# Side-chain replacements in a nanobody against a DUF2384 domain-containing protein

Target, a DUF2384 domain-containing protein from Pseudomonadota (possibly a single domain of it): MAQAQVAHSYAVVSGFVDSLQEPRTPYISPSRLSKALGVKVANLAELTGVHRNTLRNPSSERLQGRMREMIKAISAVAELTGDLQKAIYWYRNEPIADYGHRTAAELVADGEIEAVLAYIRDLENGARG

Starting nanobody (VHH): QVQLVESGGGSVQAGGSLRLSCAASGYTSRLRLMGWFRQAPGKEREGVAALITRLRMPYYADSVKGRFTVSLDNAKNTVYLQMNSLKPEDTALYYCAADTYVSLGFLSPESYLYWGQGTQVTVSA

Modelled complex:
Amino acid sequence: MAQAQVAHSYAVVSGFVDSLQEPRTPYISPSRLSKALGVKVANLAELTGVHRNTLRNPSSERLQGRMREMIKAISAVAELTGDLQKAIYWYRNEPIADYGHRTAAELVADGEIEAVLAYIRDLENGARG
Amino acid sequence: QVQLVESGGGSVQAGGSLRLSCAASGYTSRLRLMGWFRQAPGKEREGVAALITRLRMPYYADSVKGRFTVSLDNAKNTVYLQMNSLKPEDTALYYCAADTYVSLGFLSPESYLYWGQGTQVTVSA
């Protein structure tokens, strides 16, 4: 049960990550990421916290770095929960009371990826007797 | 350590509603997963609903989707199960369960360390 569910979770996350790159390129595709999130490419500027002009250069390290942060947070939740669509919904929409009711997306756009990852890791870590 | 006390069980006619409560006490600040299970006579305990508390992310058994809703009141350390459109098949002893971290298998009893005593729900035709 747990092993089969863990294997399913890895397969779901791996498929998500693989779908976001164009073949034979090291870069995350903003158009593929925006499609996976259900947003327009223009909205990606808000979600990544970059200026709209940065979207004109998809290989920009600033944009790529922020997209990697978004993918990392979404993937961490998807792996933990076994459900990519619920992870995307949470990332975009669920206010986190501990952080002034900002969403995970807002935290990442503000440069707070490590806070988001720590919040998720806290769910995985604990003393079980 | 952690004590869980269910309440709100009772008898209701089919189509009716009940709200179960699970009050957590003790070292509750580390609770991260809370769930509802049920056991009818002659059947194995089955998962009904679960909530990853800090994500407010719910999970439901297929048999109750659209009819049951799990929610959390952090101030009271209380999780609720709102049960609507009740059917005779929902008759069971309902248990609250909790754990201090999240692992896959949210509707599996082996994912939960702490358990309540149960509250009876009886739905008559």
């Amino acid at each position: 049960m747990a092993q089969a569910q863990v294997a399913h979770s890895y397969a779901v996350v791996s498929g998500f990550v693989d779908s976001l790159q164009e073949p034979r390129t090291p870069y995350i595709s903003p158009s593929r990421l925006s499609k996976a999130l259900g947003v327009k490419v223009a909205n990606l500027a808000e979600l990544t916290g970059v200026h709209r002009n940065t979207l004109r250069n998809p290989s920009s390290e600033r944009l790529q770095g922020r997209m990697r942060e978004m993918i990392k947070a979404i993937s961490a939740v998807a792996e933990l929960t076994g459900d990519l669509q619920k992870a995307i919904y949470w990332y975009r929409n669920e206010p986190i009371a501990d952080y002034g009711h900002r969403t995970a997306a807002e935290l990442v756009a503000d440069g707070e990826i490590e806070a988001v990852l720590a919040y998720i890791r806290d769910l995985e870590n604990g003393a079980r007797g | 350590q952690v004590q869980l006390v269910e309440s709100g069980g009772g008898s209701v006619q089919a189509g009716g509603s009940l709200r179960l409560s699970c009050a957590a006490s003790g070292y509750t600040s580390r609770l991260r997963l809370m769930g509802w299970f049920r056991q009818a006579p002659g059947k194995e305990r089955e998962g009904v609903a679960a909530l990853i508390t800090r994500l407010r992310m719910p999970y439901y058994a297929d048999s109750v989707k659209g009819r049951f809703t799990v929610s959390l009141d952090n101030a009271k350390n209380t999780v609720y199960l709102q049960m609507n459109s009740l059917k005779p098949e929902d008759t069971a002893l309902y248990y609250c369960a909790a754990d201090t971290y999240v692992s896959l298998g949210f509707l599996s009893p082996e994912s939960y360390l702490y358990w309540g005593q149960g509250t009876q729900v009886t739905v008559s035709a």

The site comprised target helices bearing Gln5, Val6, Leu80, Thr81, Lys86, Trp90, Tyr119, Asp122 and Leu123, with nearby Glu94, Asp98 and Arg128. All three binding loops of the nanobody, CDR1 to CDR3, reached this mixed nonpolar and charged surface.

All structures and binding outcomes described here were computed, and none was measured. Residues are numbered sequentially along each chain, not by an antibody scheme. Replaced residues always belong to the binder. Each candidate was built on, and compared with, the running best, initially the starting nanobody.

## 1. Phe106 to Gln and Ser111 to Asn

In CDR3, Phe106 lay against target Thr81, and Ser111 made a backbone hydrogen bond with target Arg128. When Gln106 and Asn111 were introduced, the predicted complex was about as tight as before, and the starting design was retained.

Gln106 hydrogen-bonded to the Thr81 backbone, and Asn111 preserved the bond to Arg128. Losses elsewhere, including the salt bridge from binder Arg30 to target Asp122, may have offset any gain.

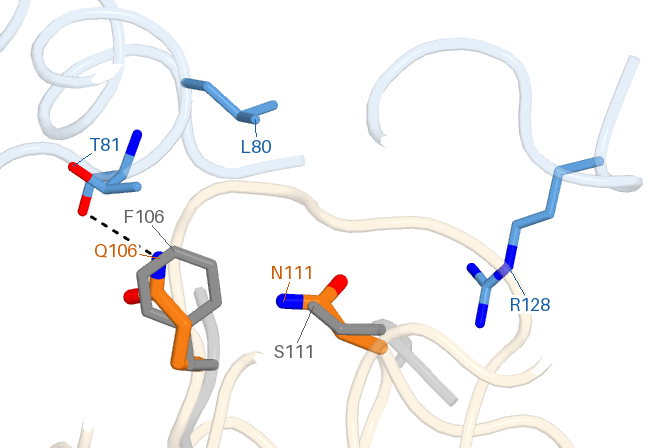
Phe106 to Gln and Ser111 to Asn near target Leu80, Thr81 and Arg128, with old side chains gray, new ones orange and target residues blue. Each close-up shows one of several predicted models, with close polar atoms joined by dashes; the description keeps to bonds found in a majority of the models.

## 2. Arg30 to Ser, Arg32 to Tyr and Gly105 to Leu

Both CDR1 arginines formed salt bridges with target Asp122, and Arg32 also touched Leu123. In CDR3, the Gly105 backbone hydrogen-bonded to target Gln5. With these replacements, predicted binding suffered greatly, and the candidate was discarded.

The nanobody could not be placed reliably on the target. Loss of positive charge beside Asp122 and crowding at the former glycine were both plausible causes.

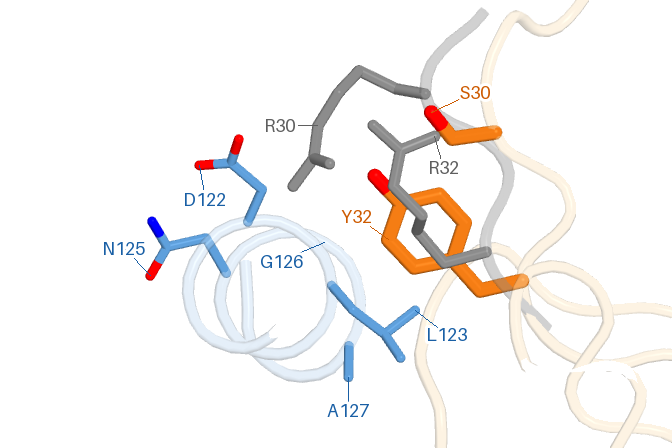
Arg32 to Tyr and Arg30 to Ser near target Asp122, Leu123 and Ala127.

## 3. Arg54 to Lys, Tyr101 to Lys and Leu104 to Pro

Arg54 in CDR2 paired with target Asp98 and Asp122 and lay against Tyr119 and Leu123. In CDR3, Tyr101 contacted target Glu124, Gly126 and Arg128, while Leu104 touched Gln5, Val6 and Thr81. This variant was predicted to bind far better and became the running best.

Lys54 kept all of these partners except Asp122. Lys101 sat near the like-charged Arg128, and Pro104 rested against target Ala2, Gln5 and Val6. The contacts did not explain so large a gain. Proline may have stiffened CDR3 in a suitable shape, but its contribution was not isolated.

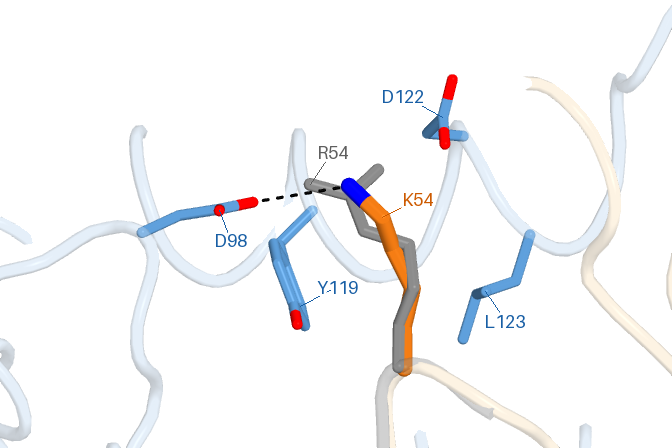
Arg54 to Lys among target Asp98, Tyr119, Asp122 and Leu123.

## 4. Asp99 to Asn and Phe106 to Gln

In CDR3, Asp99 formed a salt bridge with target Arg128, and Phe106 now touched Gln5 and Thr81. For this variant, the modelled interface bound better, and both replacements were carried forward.

Asn99 had no persistent partner, so the salt bridge appeared dispensable. Gln106 lay against Thr81 and hydrogen-bonded to its backbone, while binder Ile52 and Pro104 gained contact with target Thr81 and Leu80, respectively. Because Gln106 had brought no net gain in candidate 1, the benefit may have depended on Asn99 or on the altered loop.

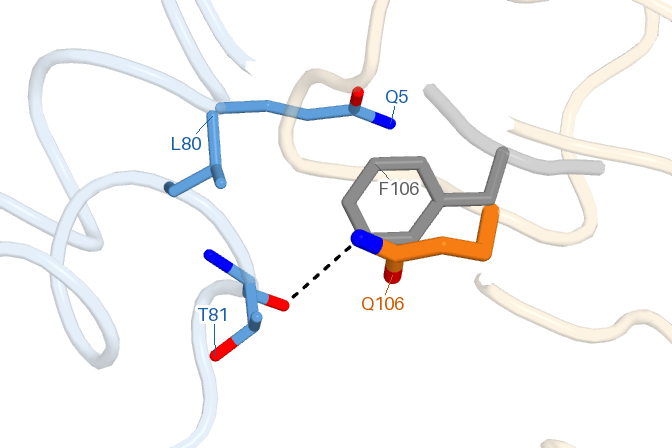
Phe106 to Gln beside target Gln5, Leu80 and Thr81.

## 5. Pro58 to Ile and Val102 to Gln

Pro58 in CDR2 made a backbone hydrogen bond with target Lys86. Val102 in CDR3 sat against target Leu80 and Leu123, with a main-chain hydrogen bond to the latter. Together, these replacements strongly disfavored binding in the prediction and were not kept.

Both backbone bonds survived, and Gln102 added a bond to the Leu80 backbone, although binder Tyr59 lost its bond to target Thr81. Placing a polar amide between leucines, or removing proline's restraint on CDR2, may have cost more than the new bond returned.

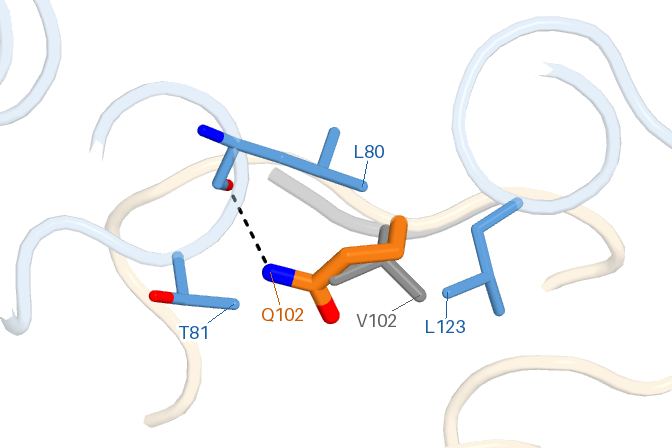
Val102 to Gln near target Leu80, Thr81 and Leu123.

## 6. Thr53 to Pro and Arg56 to Lys

In CDR2, Thr53 had no lasting target contact, whereas Arg56 lay against target Glu94 and formed a salt bridge with it. The predicted affinity of this variant was higher, and it became the running best.

Lys56 preserved the Glu94 interaction, and Pro53 remained without a partner. Binder Ile52 and Tyr59 lost their interactions with target Thr81. The contacts thus offered no explanation, although proline may have helped to preorganize the loop.

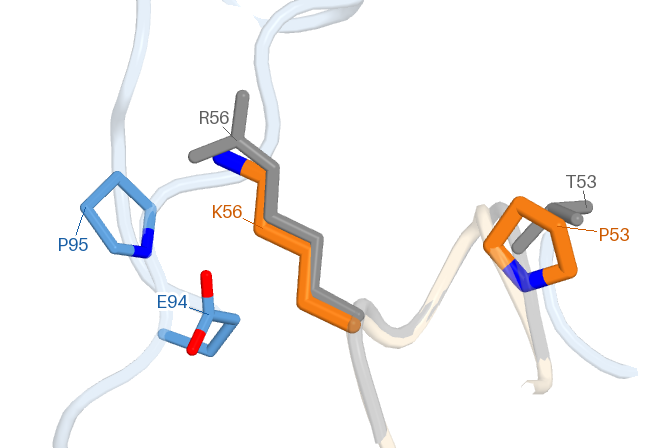
Arg56 to Lys and Thr53 to Pro near target Glu94 and Pro95.

## 7. Arg30 to Asn and Val102 to Thr

Arg30 now rested against target Ala127, and Val102 still lay between target Leu80 and Leu123. When Asn30 and Thr102 were introduced, the predicted complex was weaker, and the running best stood.

Asn30 touched target Gly126. Thr102 kept the main-chain bond but lost the packing against both leucines. Threonine resembles valine in shape but carries a hydroxyl, so this result, like candidate 5, suggested a preference for a nonpolar side chain here.

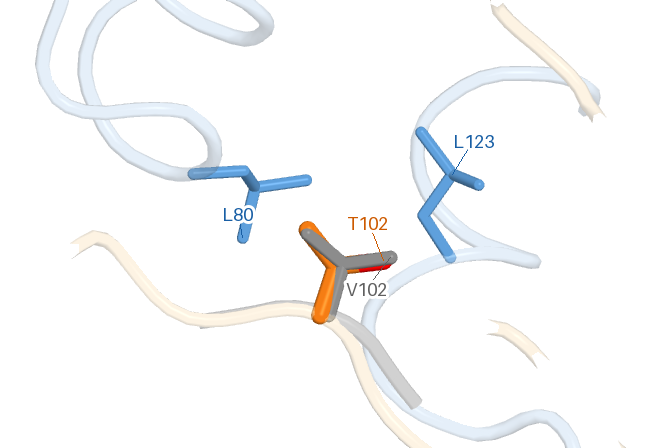
Val102 to Thr beside target Leu80 and Leu123.

## 8. Ile52 to Trp and Leu55 to Met

Both CDR2 residues touched target Leu123, and Leu55 also met Trp90. With this pair of replacements, predicted binding suffered severely, and neither was retained.

No dependable binding geometry emerged. Both new side chains were hydrophobic, which pointed to shape: tryptophan may have been too bulky, or flexible methionine a poor substitute for branched leucine.

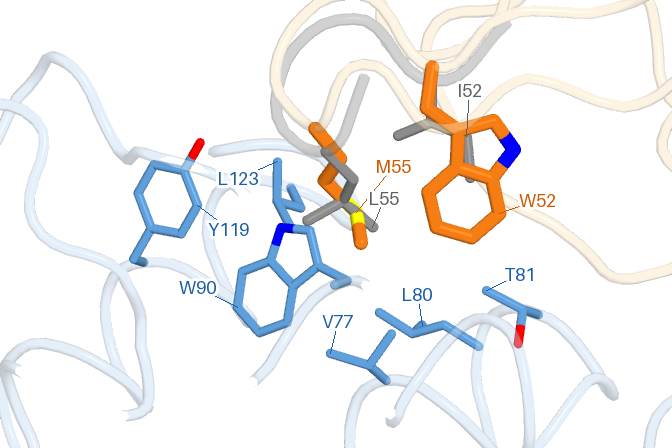
Leu55 to Met and Ile52 to Trp near target Thr81, Trp90, Tyr119 and Leu123.

## 9. Arg32 to Asn and Ile52 to Pro

Arg32 paired with target Asp122 and, like Ile52, contacted Leu123. This variant was expected to bind worse and was set aside.

Asn32 still touched Leu123 but could form no salt bridge, and Pro52 made no steady contact. Binder Lys54, which paired with Asp122 in the running best, also lost that interaction. Leaving this acid without its partners probably contributed.

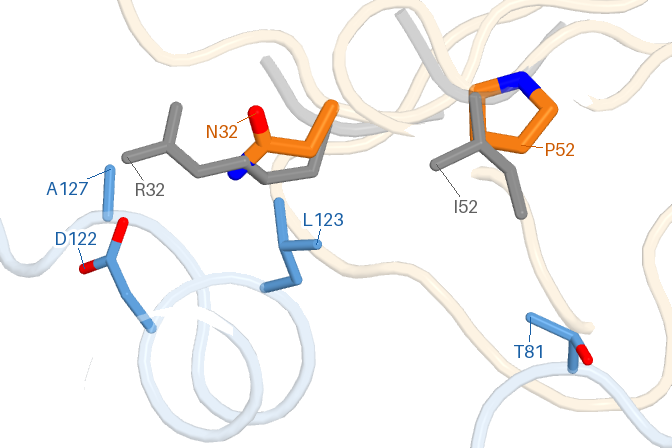
Arg32 to Asn and Ile52 to Pro near target Thr81, Asp122 and Leu123.

## 10. Lys54 to Pro and Lys56 to Val

Lys54 paired with target Asp122, lay along Tyr119 and Leu123, and made a backbone hydrogen bond with Tyr119. Lys56 paired with target Glu94. For this variant, the modelled interface bound far worse, and both lysines were kept.

Pro54 retained the backbone bond and the Leu123 contact, and Val56 still touched Glu94, but the salt bridges and the packing against Tyr119 vanished. Binder Met57 also lost contact with target Trp90. Long, positive side chains appeared to suit this acidic rim.

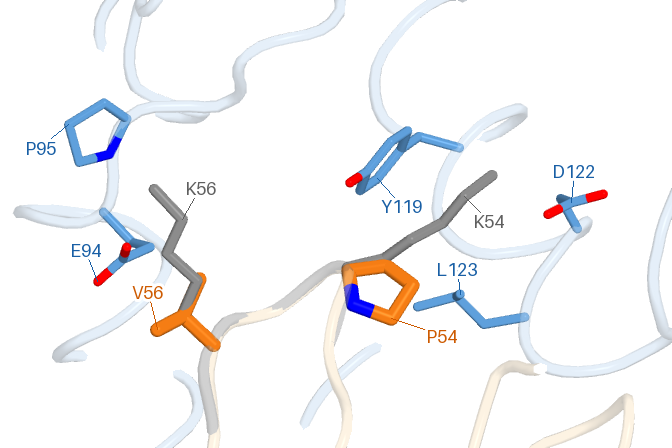
Lys54 to Pro and Lys56 to Val near target Glu94, Tyr119, Asp122 and Leu123.

## 11. Lys54 to Tyr and Leu55 to Asn

Lys54 engaged target Tyr119, Asp122 and Leu123, while its neighbor Leu55 lay against Trp90 and Leu123. These CDR2 replacements were predicted to disfavor binding strongly and were dropped.

The position of the nanobody became uncertain. The pair removed a charge beside an acid and put a polar group against a hydrophobic patch, and either change could have been responsible.

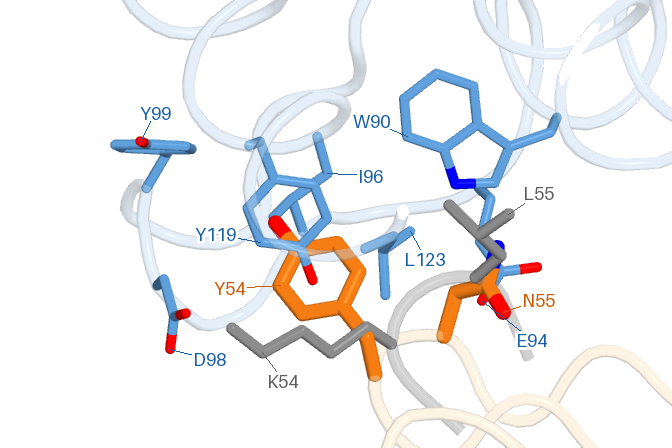
Lys54 to Tyr and Leu55 to Asn, overlaid on the earlier design's pose, near target Trp90, Asp98, Tyr119 and Leu123.

## 12. Thr100 to Ala and Ser103 to Asp

In CDR3, Thr100 only grazed target Gly126 and Ala127, and Ser103 brushed Leu80. The computed affinity of this variant was similar to that of the running best, which was retained.

Ala100 and Asp103 remained just as marginal. Both positions probably lay too far toward the periphery for these changes to matter.

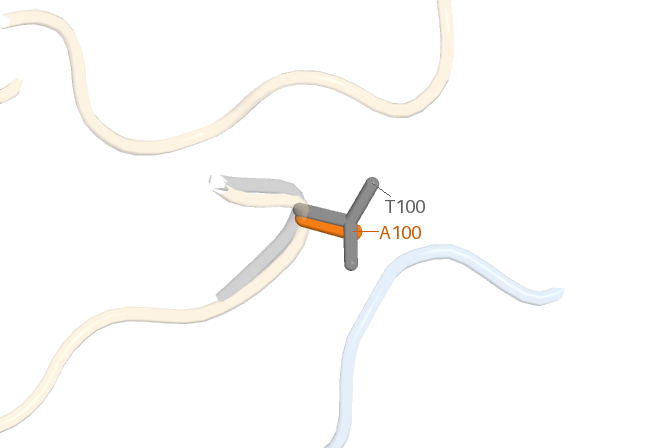
Thr100 to Ala, with no target residue close enough to be drawn.

## 13. Arg32 to Asp and Ser103 to Asp

Arg32 bridged to target Asp122 and touched Leu123, whereas Ser103 made only slight contact with Leu80. When both became aspartate, the predicted complex was weaker, and the candidate was rejected.

Asp32 still touched Leu123 but placed a negative charge near Asp122, while Asp103 stayed peripheral. Since Asp103 had been tolerated in candidate 12, the charge reversal at position 32 was the likely cause.

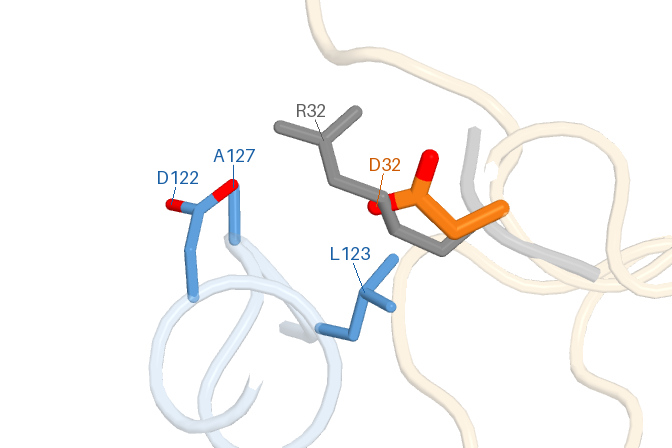
Arg32 to Asp beside target Asp122, Leu123 and Ala127.

## 14. Leu55 to Phe, Pro104 to Leu and Gln106 to Tyr

Leu55 contacted target Trp90 and Leu123. Pro104 lay against target Gln5, Val6, Ser9 and Leu80, and Gln106 bonded to the Thr81 backbone. With these larger side chains, predicted binding suffered markedly, and none was adopted.

Phe55 additionally reached target Val77, Thr81, Tyr119 and Ile120, and Tyr106 bonded to the backbones of Leu80 and Thr81. However, Leu104 gave up Val6, Ser9 and Leu80, and binder Val102 lost its main-chain bond to Leu123. The added bulk may have displaced CDR3.

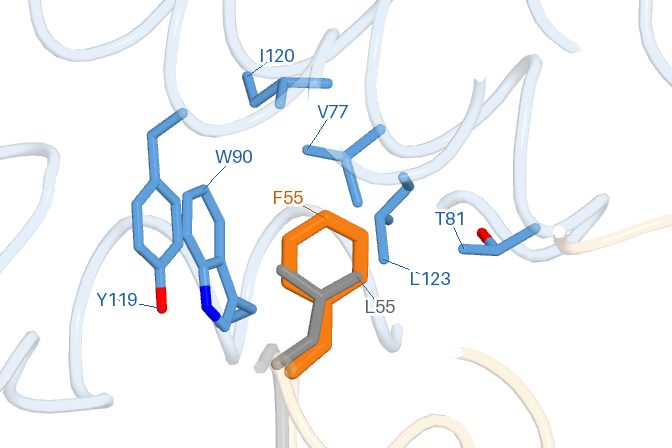
Leu55 to Phe among target Val77, Thr81, Trp90, Tyr119, Ile120 and Leu123.

## 15. Leu55 to Lys, Tyr59 to Gln and Gly105 to Asn

In CDR2, Leu55 occupied the patch formed by target Trp90 and Leu123, and Tyr59 leaned on Lys86. Gly105 in CDR3 lightly touched target Gln5. This variant was predicted to bind far worse and was not pursued.

No trustworthy arrangement of the complex was obtained. Burying a charge in a hydrophobic patch is usually costly, although the other replacements may also have contributed.

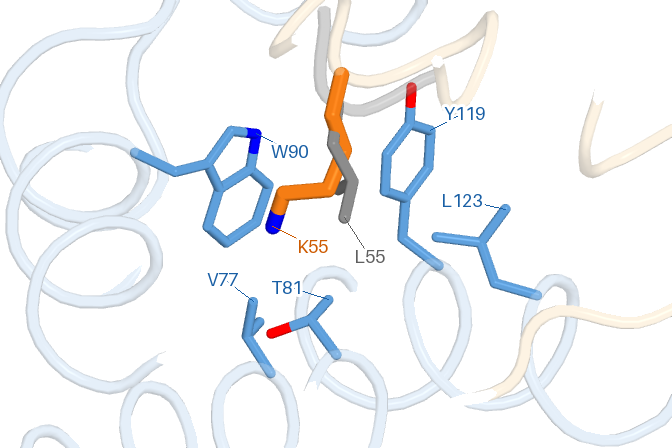
Leu55 to Lys, overlaid on the earlier design's pose, near target Val77, Trp90, Tyr119 and Leu123.

## 16. Leu55 to Tyr, Tyr59 to Gln and Gln106 to Asn

Leu55 met target Trp90 and Leu123, Tyr59 met Lys86, and Gln106 hydrogen-bonded to Thr81. For this variant, the modelled interface bound far worse, leaving the running best unchanged.

The binding mode was again unresolved. Tyrosine may have overfilled the space that leucine occupied, and the shorter Asn106 may have failed to reach Thr81. Gln59, shared with candidate 15, could not be excluded.

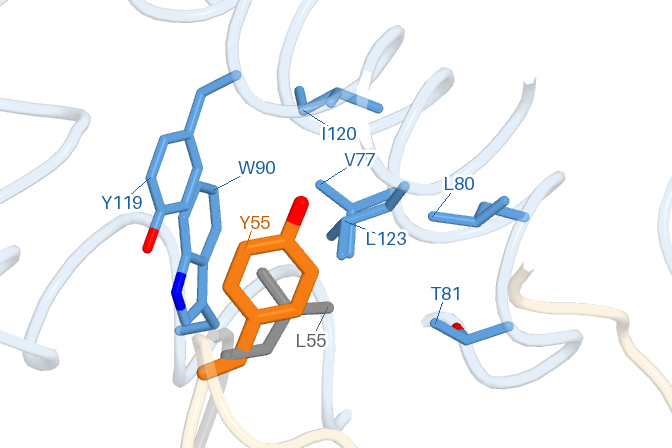
Leu55 to Tyr, overlaid on the earlier design's pose, near target Thr81, Trp90, Tyr119 and Leu123.

## 17. Arg30 to Leu, Arg32 to Ile and Glu110 to Asp

Arg30 touched target Ala127, Arg32 engaged Asp122 and Leu123, and Glu110 in CDR3 lay against target Met1. These replacements strongly disfavored predicted binding and were discarded.

Leu30 and Ile32 kept the nonpolar contacts, while Asp110 only skimmed Met1 and Ala2. Target Asp122 lost its salt bridges to binder positions 32 and 54, the latter switching to Asp98. Hydrophobic contact apparently could not substitute for charge pairing here.

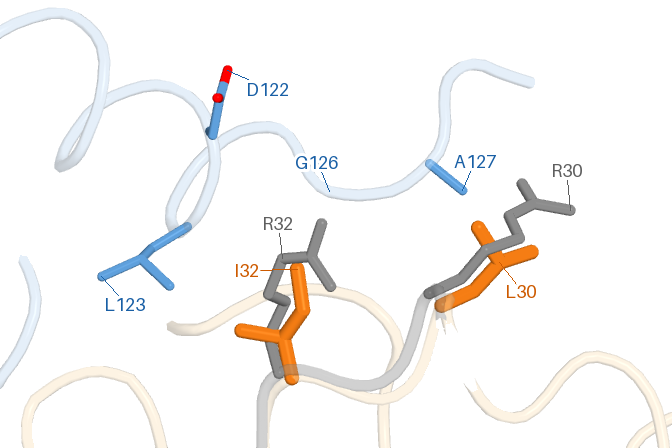
Arg32 to Ile and Arg30 to Leu near target Asp122, Leu123, Gly126 and Ala127.

## The best design and the preferences of the target

Candidate 6 was the best overall: QVQLVESGGGSVQAGGSLRLSCAASGYTSRLRLMGWFRQAPGKEREGVAALIPKLKMPYYADSVKGRFTVSLDNAKNTVYLQMNSLKPEDTALYYCAANTKVSPGQLSPESYLYWGQGTQVTVSA

It carried Thr53 to Pro, Arg54 to Lys, Arg56 to Lys, Asp99 to Asn, Tyr101 to Lys, Leu104 to Pro and Phe106 to Gln. It was predicted to bind far better than the starting nanobody, with a confidently modelled interface.

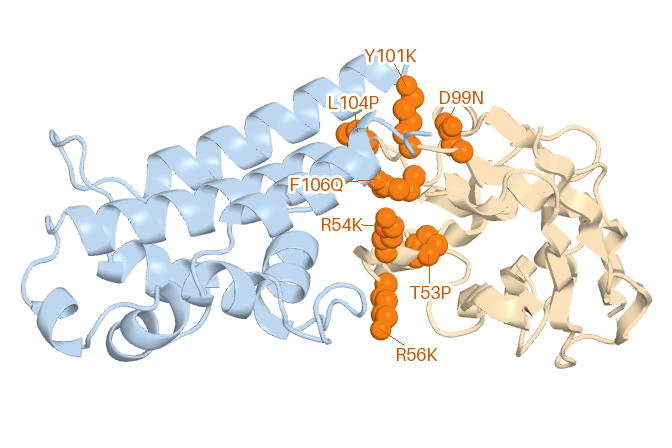
The whole final complex, with the target pale blue, the binder pale orange and side chains that differ from the start as orange spheres.

Because replacements were made in groups, preferences at single positions remain inferences. The predictions favored a core of medium-sized aliphatic side chains: binder Leu55 against target Trp90 and Leu123, Ile52 against Leu123, and Val102 against Leu80 and Leu123. Around it, they favored positive residues, with binder Arg32 and Lys54 facing target Asp122 and Lys56 facing Glu94.

The favored design also held binder Met57, Pro58 and Tyr59 near target Lys86, Pro104 against the target's N-terminal helix, and the Gln106 amide at the Thr81 backbone. Binder positions 100 and 103 tolerated the changes tried, and pairing with target Arg128 appeared unnecessary.

The predictions disfavored polar or oversized residues in the core and the removal or reversal of positive charge facing the target's acids. Every candidate that replaced Leu55, Ile52, Val102 or Arg32 was computed to bind worse, even when it gained new contacts.